Biochemist: The target is a bacterial 4-vinyl reductase (4VR) domain-containing protein.

Target sequence: MISCTEFIPVYSELFIFLEQQGGKTAVIRFWEHLSDSFLTNLRDLVARKGLAGCYEYWSHTLSDEAADFKMSLDEDSHVFTIEMRRCPSKGRLLEEKSSKIYPDYCLHCDILYRRVLEPLGYEYHIDLSNSGDARCKLVVSEISIKSKAMYNQQE

Starting nanobody sequence: QVQLQESGGGVVGPGGSLRLACAFSGRIGRIYQLAWFRQTPGEERDFVAAIRYYTGRTSYGDFVEGRFTITRDNAKNTVNLQMNFLKPEDTADYYCAALVYRRGRPAQIYWGQGTQVTVSS

The two are predicted to dock like this:
Amino acid sequence: MISCTEFIPVYSELFIFLEQQGGKTAVIRFWEHLSDSFLTNLRDLVARKGLAGCYEYWSHTLSDEAADFKMSLDEDSHVFTIEMRRCPSKGRLLEEKSSKIYPDYCLHCDILYRRVLEPLGYEYHIDLSNSGDARCKLVVSEISIKSKAMYNQQE
Amino acid sequence: QVQLQESGGGVVGPGGSLRLACAFSGRIGRIYQLAWFRQTPGEERDFVAAIRYYTGRTSYGDFVEGRFTITRDNAKNTVNLQMNFLKPEDTADYYCAALVYRRGRPAQIYWGQGTQVTVSS
Repeated sequence: MISCTEFIPVYSELFIFLEQQGGKTAVIRFWEHLSDSFLTNLRDLVARKGLAGCYEYWSHTLSDEAADFKMSLDEDSHVFTIEMRRCPSKGRLLEEKSSKIYPDYCLHCDILYRRVLEPLGYEYHIDLSNSGDARCKLVVSEISIKSKAMYNQQE
Repeated sequence: QVQLQESGGGVVGPGGSLRLACAFSGRIGRIYQLAWFRQTPGEERDFVAAIRYYTGRTSYGDFVEGRFTITRDNAKNTVNLQMNFLKPEDTADYYCAALVYRRGRPAQIYWGQGTQVTVSS
């Protein structure tokens, strides 16, 4: 029987298998399916509460994991941030001696959450440059027509 | 593509009022925000007001000082700017704008043609 913590290596193996069967397209389609089917709570919280919904969602989910992280919500700038110092998912993969790690494993966090948040009117960015150390940085901000128009004028 | 048409500009004395309207139509993506900007000749466009399409939350440029109100009419697909206590420095071309999201593309601003507001003594 596979335990909950053992599903993280199985999740990576599934991505490897999907790419072998149908290329990167098959992996991306699977991630889009997961976003549509498994992130309804995030979608509902953000639709009701805005960025405070992000804070509530990830406070709950990351507190249930052995994650090392810092979250902030700046209500004045309308920016929500997670600094992930030890990702419970990627960190578990790096601890497993016999598991293969799908090369683009952390990219699912870009596709899953972007697909939820952008249609609700938020800009989503995840910095995966340190994902090899089980670190990442996630930023969600409200899109501002004022800021975007000012940026375009400075070009 | 989103199409925007402004109306309601004109000439008014100081302290007067005008109501601008912007009709929007024809889009493939989701309208995320609606806004008004203004521009005087030789200057960059200034932000006047915005309303978030999803939540209805509004914001205003500092120079507005509570004198203008942005609203939208969902039934008519319009966004309106009520302008009260107008000053000569409010004289400008007023532009309606829409920030439009489409999946897989950066959000983009679409502009109307503008409507002139003149406040003269």

The structures and binding effects here are a prediction model's presumably sensible guesses, not measurements.

Numbering sequentially along each chain, what does the first nanobody swap, p.Tyr54Phe, do?

Structural biologist: Tyr54, in CDR2, rests against target Leu120. Predicted affinity is about the same, so the starting design stays. Phenylalanine keeps that contact, which suggests the hydroxyl adds little.

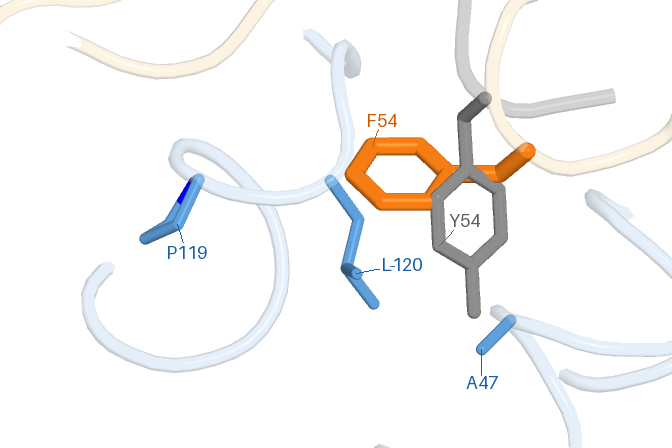
The p.Tyr54Phe swap, with the old side chain gray, the new one orange, and target Ala47, Pro119 and Leu120 blue. Dashes in these pictures mark polar contacts in a single prediction; a bond that most other predictions lack is treated as absent in the text.

Biochemist: What about p.Ile109Leu in CDR3?

Structural biologist: Ile109 lies against target Ile145, Lys148 and Ala149. The calculation has no real preference, and isoleucine stays. Leucine reaches the same residues, so either shape seems to fit, though binder Arg52 loses its hydrogen bond to the backbone of target Ile143.

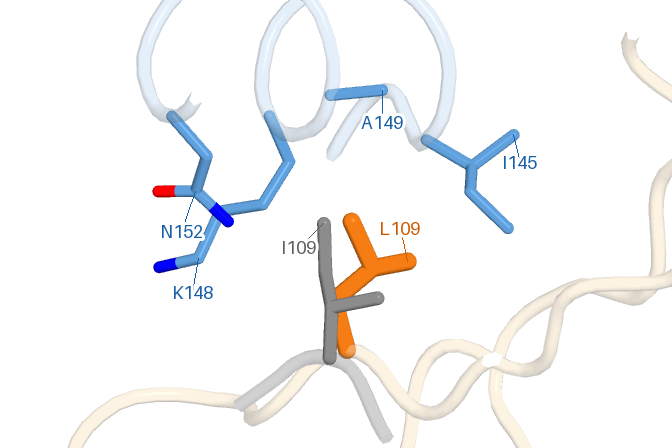
The p.Ile109Leu swap beside target Ile145, Lys148, Ala149 and Asn152.

Biochemist: And p.Ala98Tyr, in the same loop?

Structural biologist: Ala98 only grazes target Ile145. This candidate is disfavored by the calculation and dropped. It has no reliable placement on the target; perhaps there is too little room for an aromatic ring.

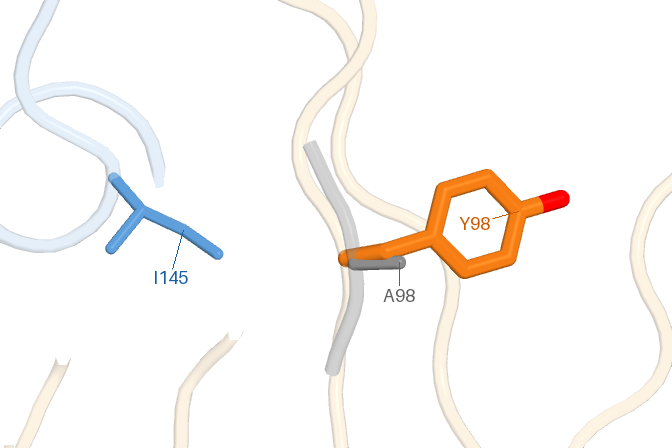
The p.Ala98Tyr candidate laid onto the earlier pose, with target Ile145.

Biochemist: What happens with p.Arg103Gln?

Structural biologist: Arg103, in CDR3, sits near another positive charge, target Arg115. Predicted affinity is essentially unchanged, so arginine remains. Glutamine removes the apparent repulsion but finds no stable partner, and binder Arg52 loses its hydrogen bond to target Ile143.

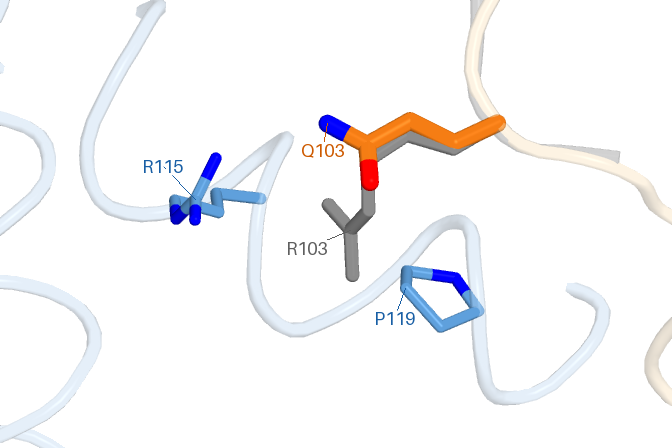
The p.Arg103Gln swap with target Arg115 and Pro119.

Biochemist: How does p.Arg57Leu fare?

Structural biologist: Arg57, in CDR2, forms a salt bridge with target Glu142. The candidate comes out level in the calculation and is not kept. Leucine merely brushes target Lys49, and the bond from binder Arg52 to target Ile143 goes again. This salt bridge appears dispensable.

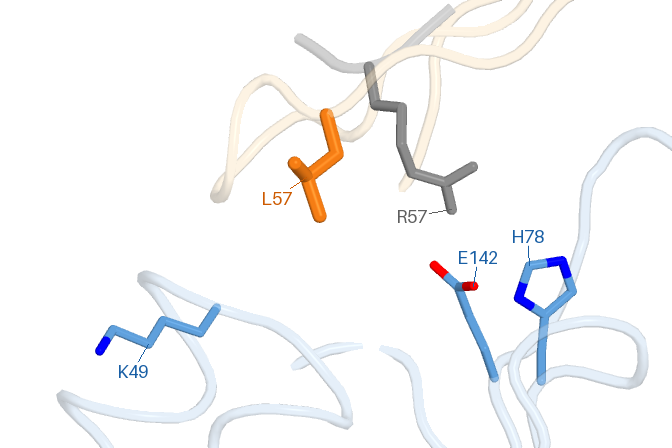
The p.Arg57Leu swap with target Lys49, His78 and Glu142.

Biochemist: What does p.Leu99Ile do?

Structural biologist: Leu99, in CDR3, nestles among target Ile143, Ile145 and Lys148. Predicted affinity is far lower, so leucine stays. No dependable complex emerges. The two side chains are the same size, so isoleucine's branch next to the backbone may be what fits poorly.

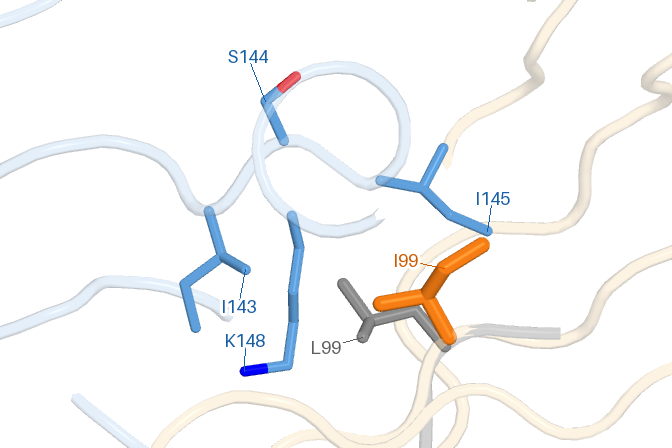
The p.Leu99Ile candidate laid onto the earlier pose, with target Ile143, Ser144, Ile145 and Lys148.

Biochemist: And p.Ala35Ile in CDR1?

Structural biologist: Ala35 touches target Ile145. The swap is expected to reduce affinity and is set aside. The binding position becomes uncertain, possibly because the larger side chain takes space that target Ile145 needs.

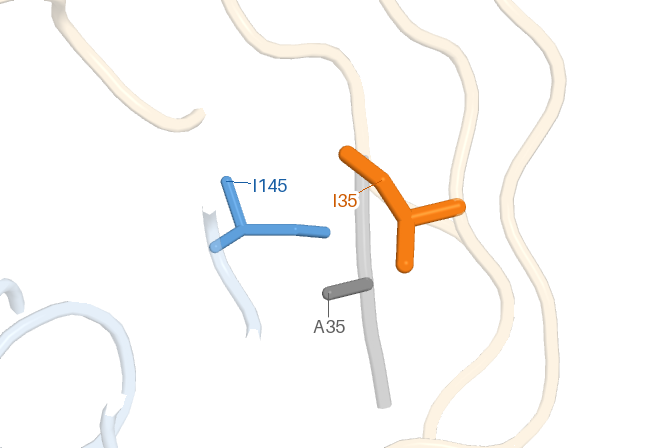
The p.Ala35Ile swap with target Ile145.

Biochemist: What about p.Arg30Ser?

Structural biologist: Arg30, in CDR1, leans on target Pro119. This candidate is favored by the calculation and becomes the best design so far. Serine makes no lasting target contact, so its contacts don't explain the gain. Shedding a long, charged side chain might let the loop settle better.

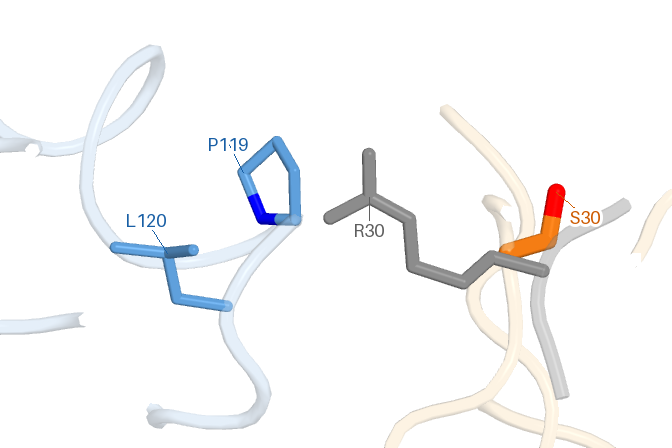
The p.Arg30Ser swap with target Pro119 and Leu120.

Biochemist: With binder Ser30 carried forward, what does p.Tyr101Asp do?

Structural biologist: Tyr101, in CDR3, covers target Glu118 and Pro119. Predicted affinity falls sharply, and tyrosine is retained. The candidate cannot be placed with confidence. Aspartate probably gives up the ring's packing surface while bringing a negative charge toward target Glu118.

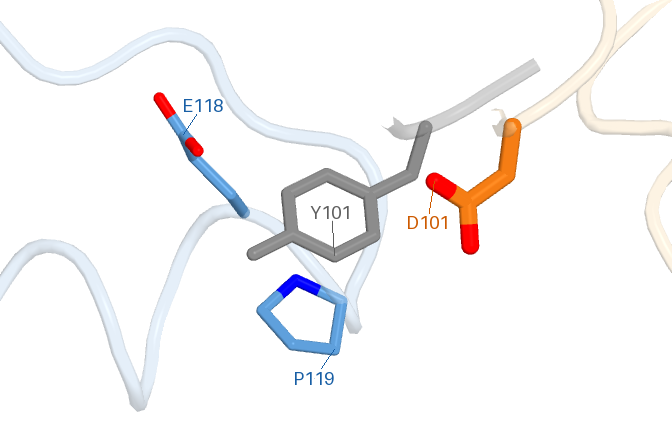
The p.Tyr101Asp swap with target Glu118 and Pro119.

Biochemist: How about p.Gln33Glu?

Structural biologist: Gln33, in CDR1, touches target Ile145 and hydrogen-bonds to its backbone. The swap is expected to enhance affinity, and it joins Ser30 in the best design so far. Glutamate keeps both interactions, while binder Leu99 gains contact with target Ser144. A charged carboxylate may accept the backbone hydrogen bond more strongly than an amide does.

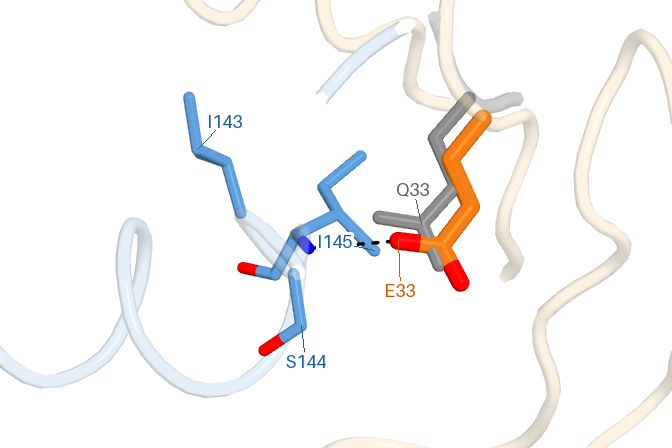
The p.Gln33Glu swap beside target Ile143, Ser144 and Ile145.

Biochemist: Next door, what happens with p.Tyr32Arg?

Structural biologist: In this design, binder Tyr32 hydrogen-bonds to the backbone of target Glu118 and lies along target Pro119, Leu120 and Gly121. Predicted affinity hardly moves, so the swap is left out. Arginine covers the same stretch and bonds to the Pro119 backbone instead, plausibly an even trade, although binder Leu99 loses contact with target Lys148.

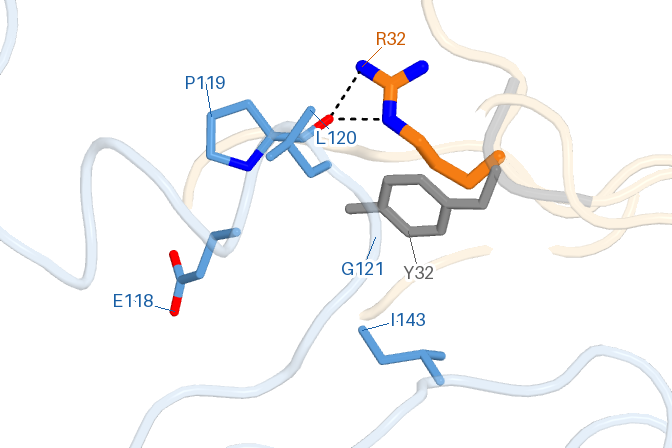
The p.Tyr32Arg swap with target Glu118, Pro119, Leu120 and Gly121.

Biochemist: And p.Tyr54Lys?

Structural biologist: Binder Tyr54 now rests on target Ala47 and Leu120. The calculation strongly disfavors this candidate, and it is discarded. Lysine only skims a different target residue, Asp76. Binder Tyr32 and Arg52 lose hydrogen bonds to target Glu118 and Gly121, respectively, and binder Tyr101 comes away from Glu118. A charge probably suits this nonpolar patch poorly enough to shift the whole binder.

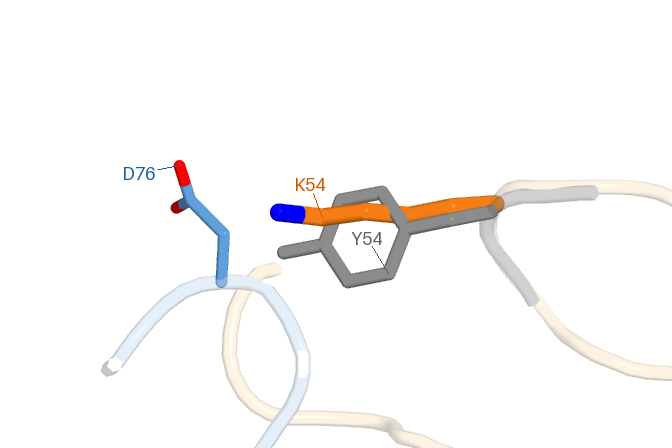
The p.Tyr54Lys swap with target Asp76, the old binder laid onto the new pose.

Biochemist: What does p.Tyr32Ile do?

Structural biologist: Binder Tyr32 still bonds to target Glu118 and lies along target Pro119 through Gly121. Predicted affinity is far higher, making this the best design so far, with Ser30 and Glu33 retained. Isoleucine touches only target Gly121, so the contacts alone don't account for the gain. A compact hydrophobic side chain may sit more comfortably here than the longer tyrosine or arginine.

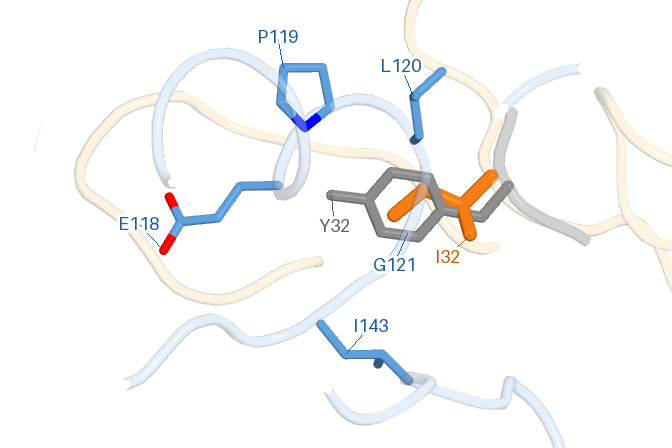
The p.Tyr32Ile swap with target Glu118, Pro119, Leu120, Gly121 and Ile143.

Biochemist: On that background, how does p.Leu99Trp fare?

Structural biologist: Binder Leu99 contacts target Ile143, Ile145 and Lys148. The swap is expected to reduce affinity and is not adopted. Tryptophan keeps those partners and adds target Ser144, and binder Arg52 gains a hydrogen bond to the backbone of target Leu120. However, the backbone of binder Ala107 loses its hydrogen bond to target Lys148, suggesting that the bulky ring disturbs the fit of CDR3.

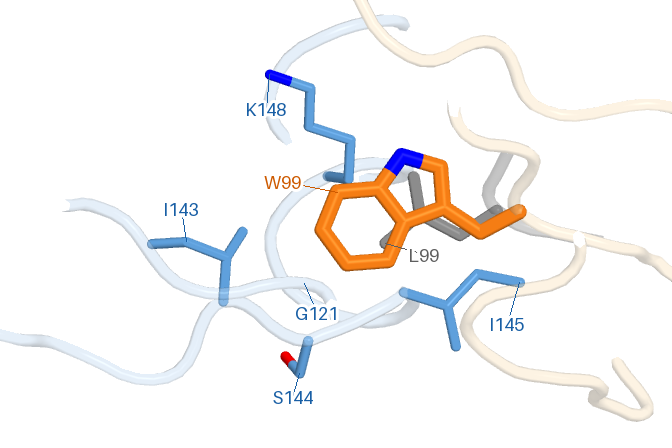
The p.Leu99Trp swap among target Ile143, Ser144, Ile145 and Lys148.

Biochemist: And p.Leu99Arg?

Structural biologist: This replaces the same leucine, between target Ile143, Ile145 and Lys148. Predicted affinity is much lower, so leucine stays. Arginine touches Ile145 and bonds to the Ile143 backbone, with the same gain at binder Arg52 and loss at binder Ala107 as for tryptophan. A positive charge is probably costly among hydrophobic side chains and near a lysine.

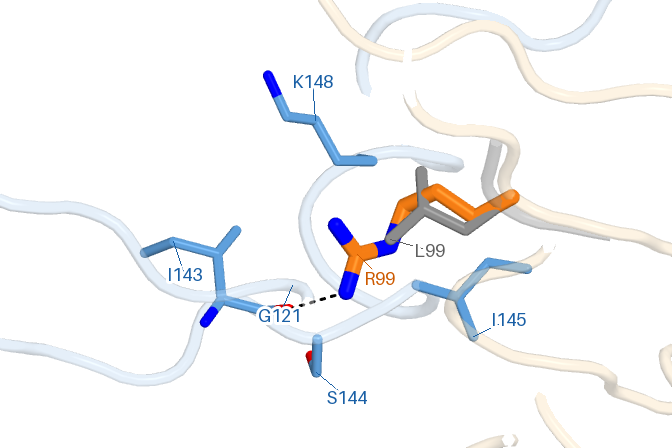
The p.Leu99Arg swap among target Ile143, Ser144, Ile145 and Lys148.

Biochemist: What about p.Arg52Phe in CDR2?

Structural biologist: Arg52 lies against target Glu142, forms a salt bridge with it, and hydrogen-bonds to the backbones of target Gly121 and Ile143. The candidate is disfavored by the calculation and dropped. Phenylalanine still touches Glu142 but cannot supply those polar interactions, the likely cause.

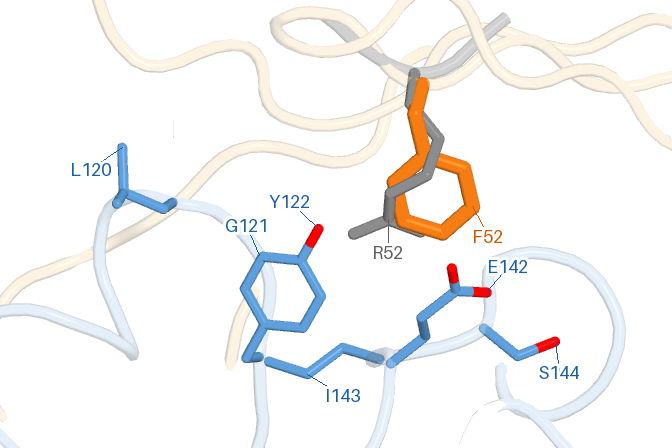
The p.Arg52Phe swap with target Gly121, Glu142 and Ile143.

Biochemist: What does p.Tyr54Phe do in the best design so far?

Structural biologist: Binder Tyr54 sits against target Ala47 and Leu120. Once more, predicted affinity is about equal, and tyrosine stays. Phenylalanine preserves both contacts, again suggesting that the ring matters more than the hydroxyl.

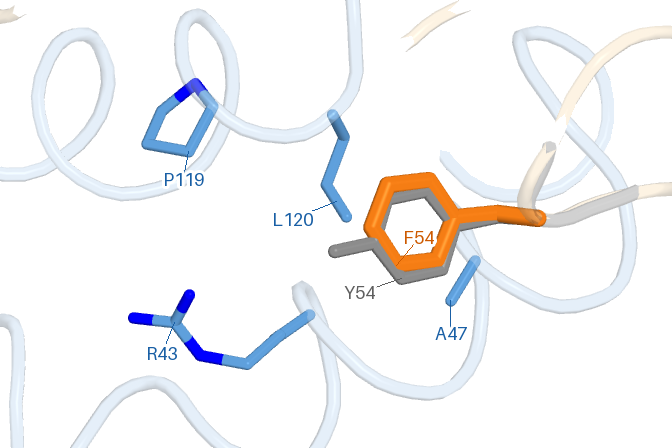
The p.Tyr54Phe swap with target Arg43, Ala47, Pro119 and Leu120.

Biochemist: Which design is best overall?

Structural biologist: The one combining p.Arg30Ser, p.Tyr32Ile and p.Gln33Glu. Its predicted affinity is far higher than the starting nanobody's, and its interface is modelled with confidence.

Final sequence: QVQLQESGGGVVGPGGSLRLACAFSGRIGSIIELAWFRQTPGEERDFVAAIRYYTGRTSYGDFVEGRFTITRDNAKNTVNLQMNFLKPEDTADYYCAALVYRRGRPAQIYWGQGTQVTVSS

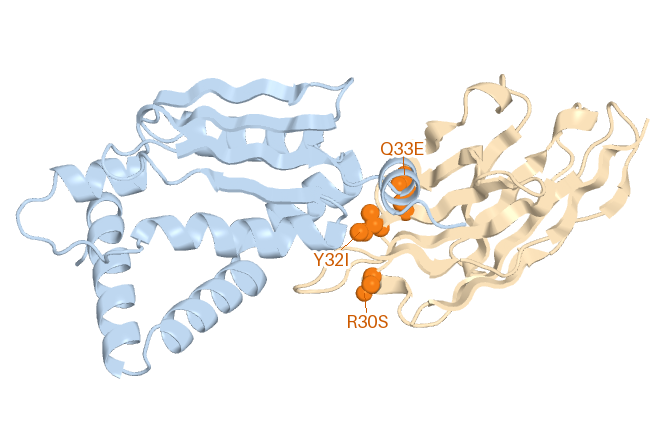
The whole final complex, with the target pale blue, the binder pale orange and the changed side chains as orange spheres.

Biochemist: So what does this target want from a binder?

Structural biologist: The predictions favor a snug, mostly hydrophobic surround for target Ile145 and its neighbors. On the binder, that means a small Ala35, leucine at 99, and isoleucine or leucine at 109, alongside the untested framework Phe37. They also favor polar groups that meet the target's backbone: binder Glu33 at target Ile145, and binder Arg52 at target Gly121 and Ile143, with its salt bridge to Glu142.

Along target Glu118 through Gly121, the preferred binder residues are Tyr101, an aromatic ring at 54 and a compact isoleucine at 32, with serine over arginine at nearby 30. The binder's arginines at 57 and 103 appear replaceable.

The calculations argue against extra bulk at binder positions 35, 98 and 99, and against lysine at 54, arginine at 99 or aspartate at 101. At 99, even isoleucine is expected to reduce affinity greatly, so shape seems to matter there as well as hydrophobicity.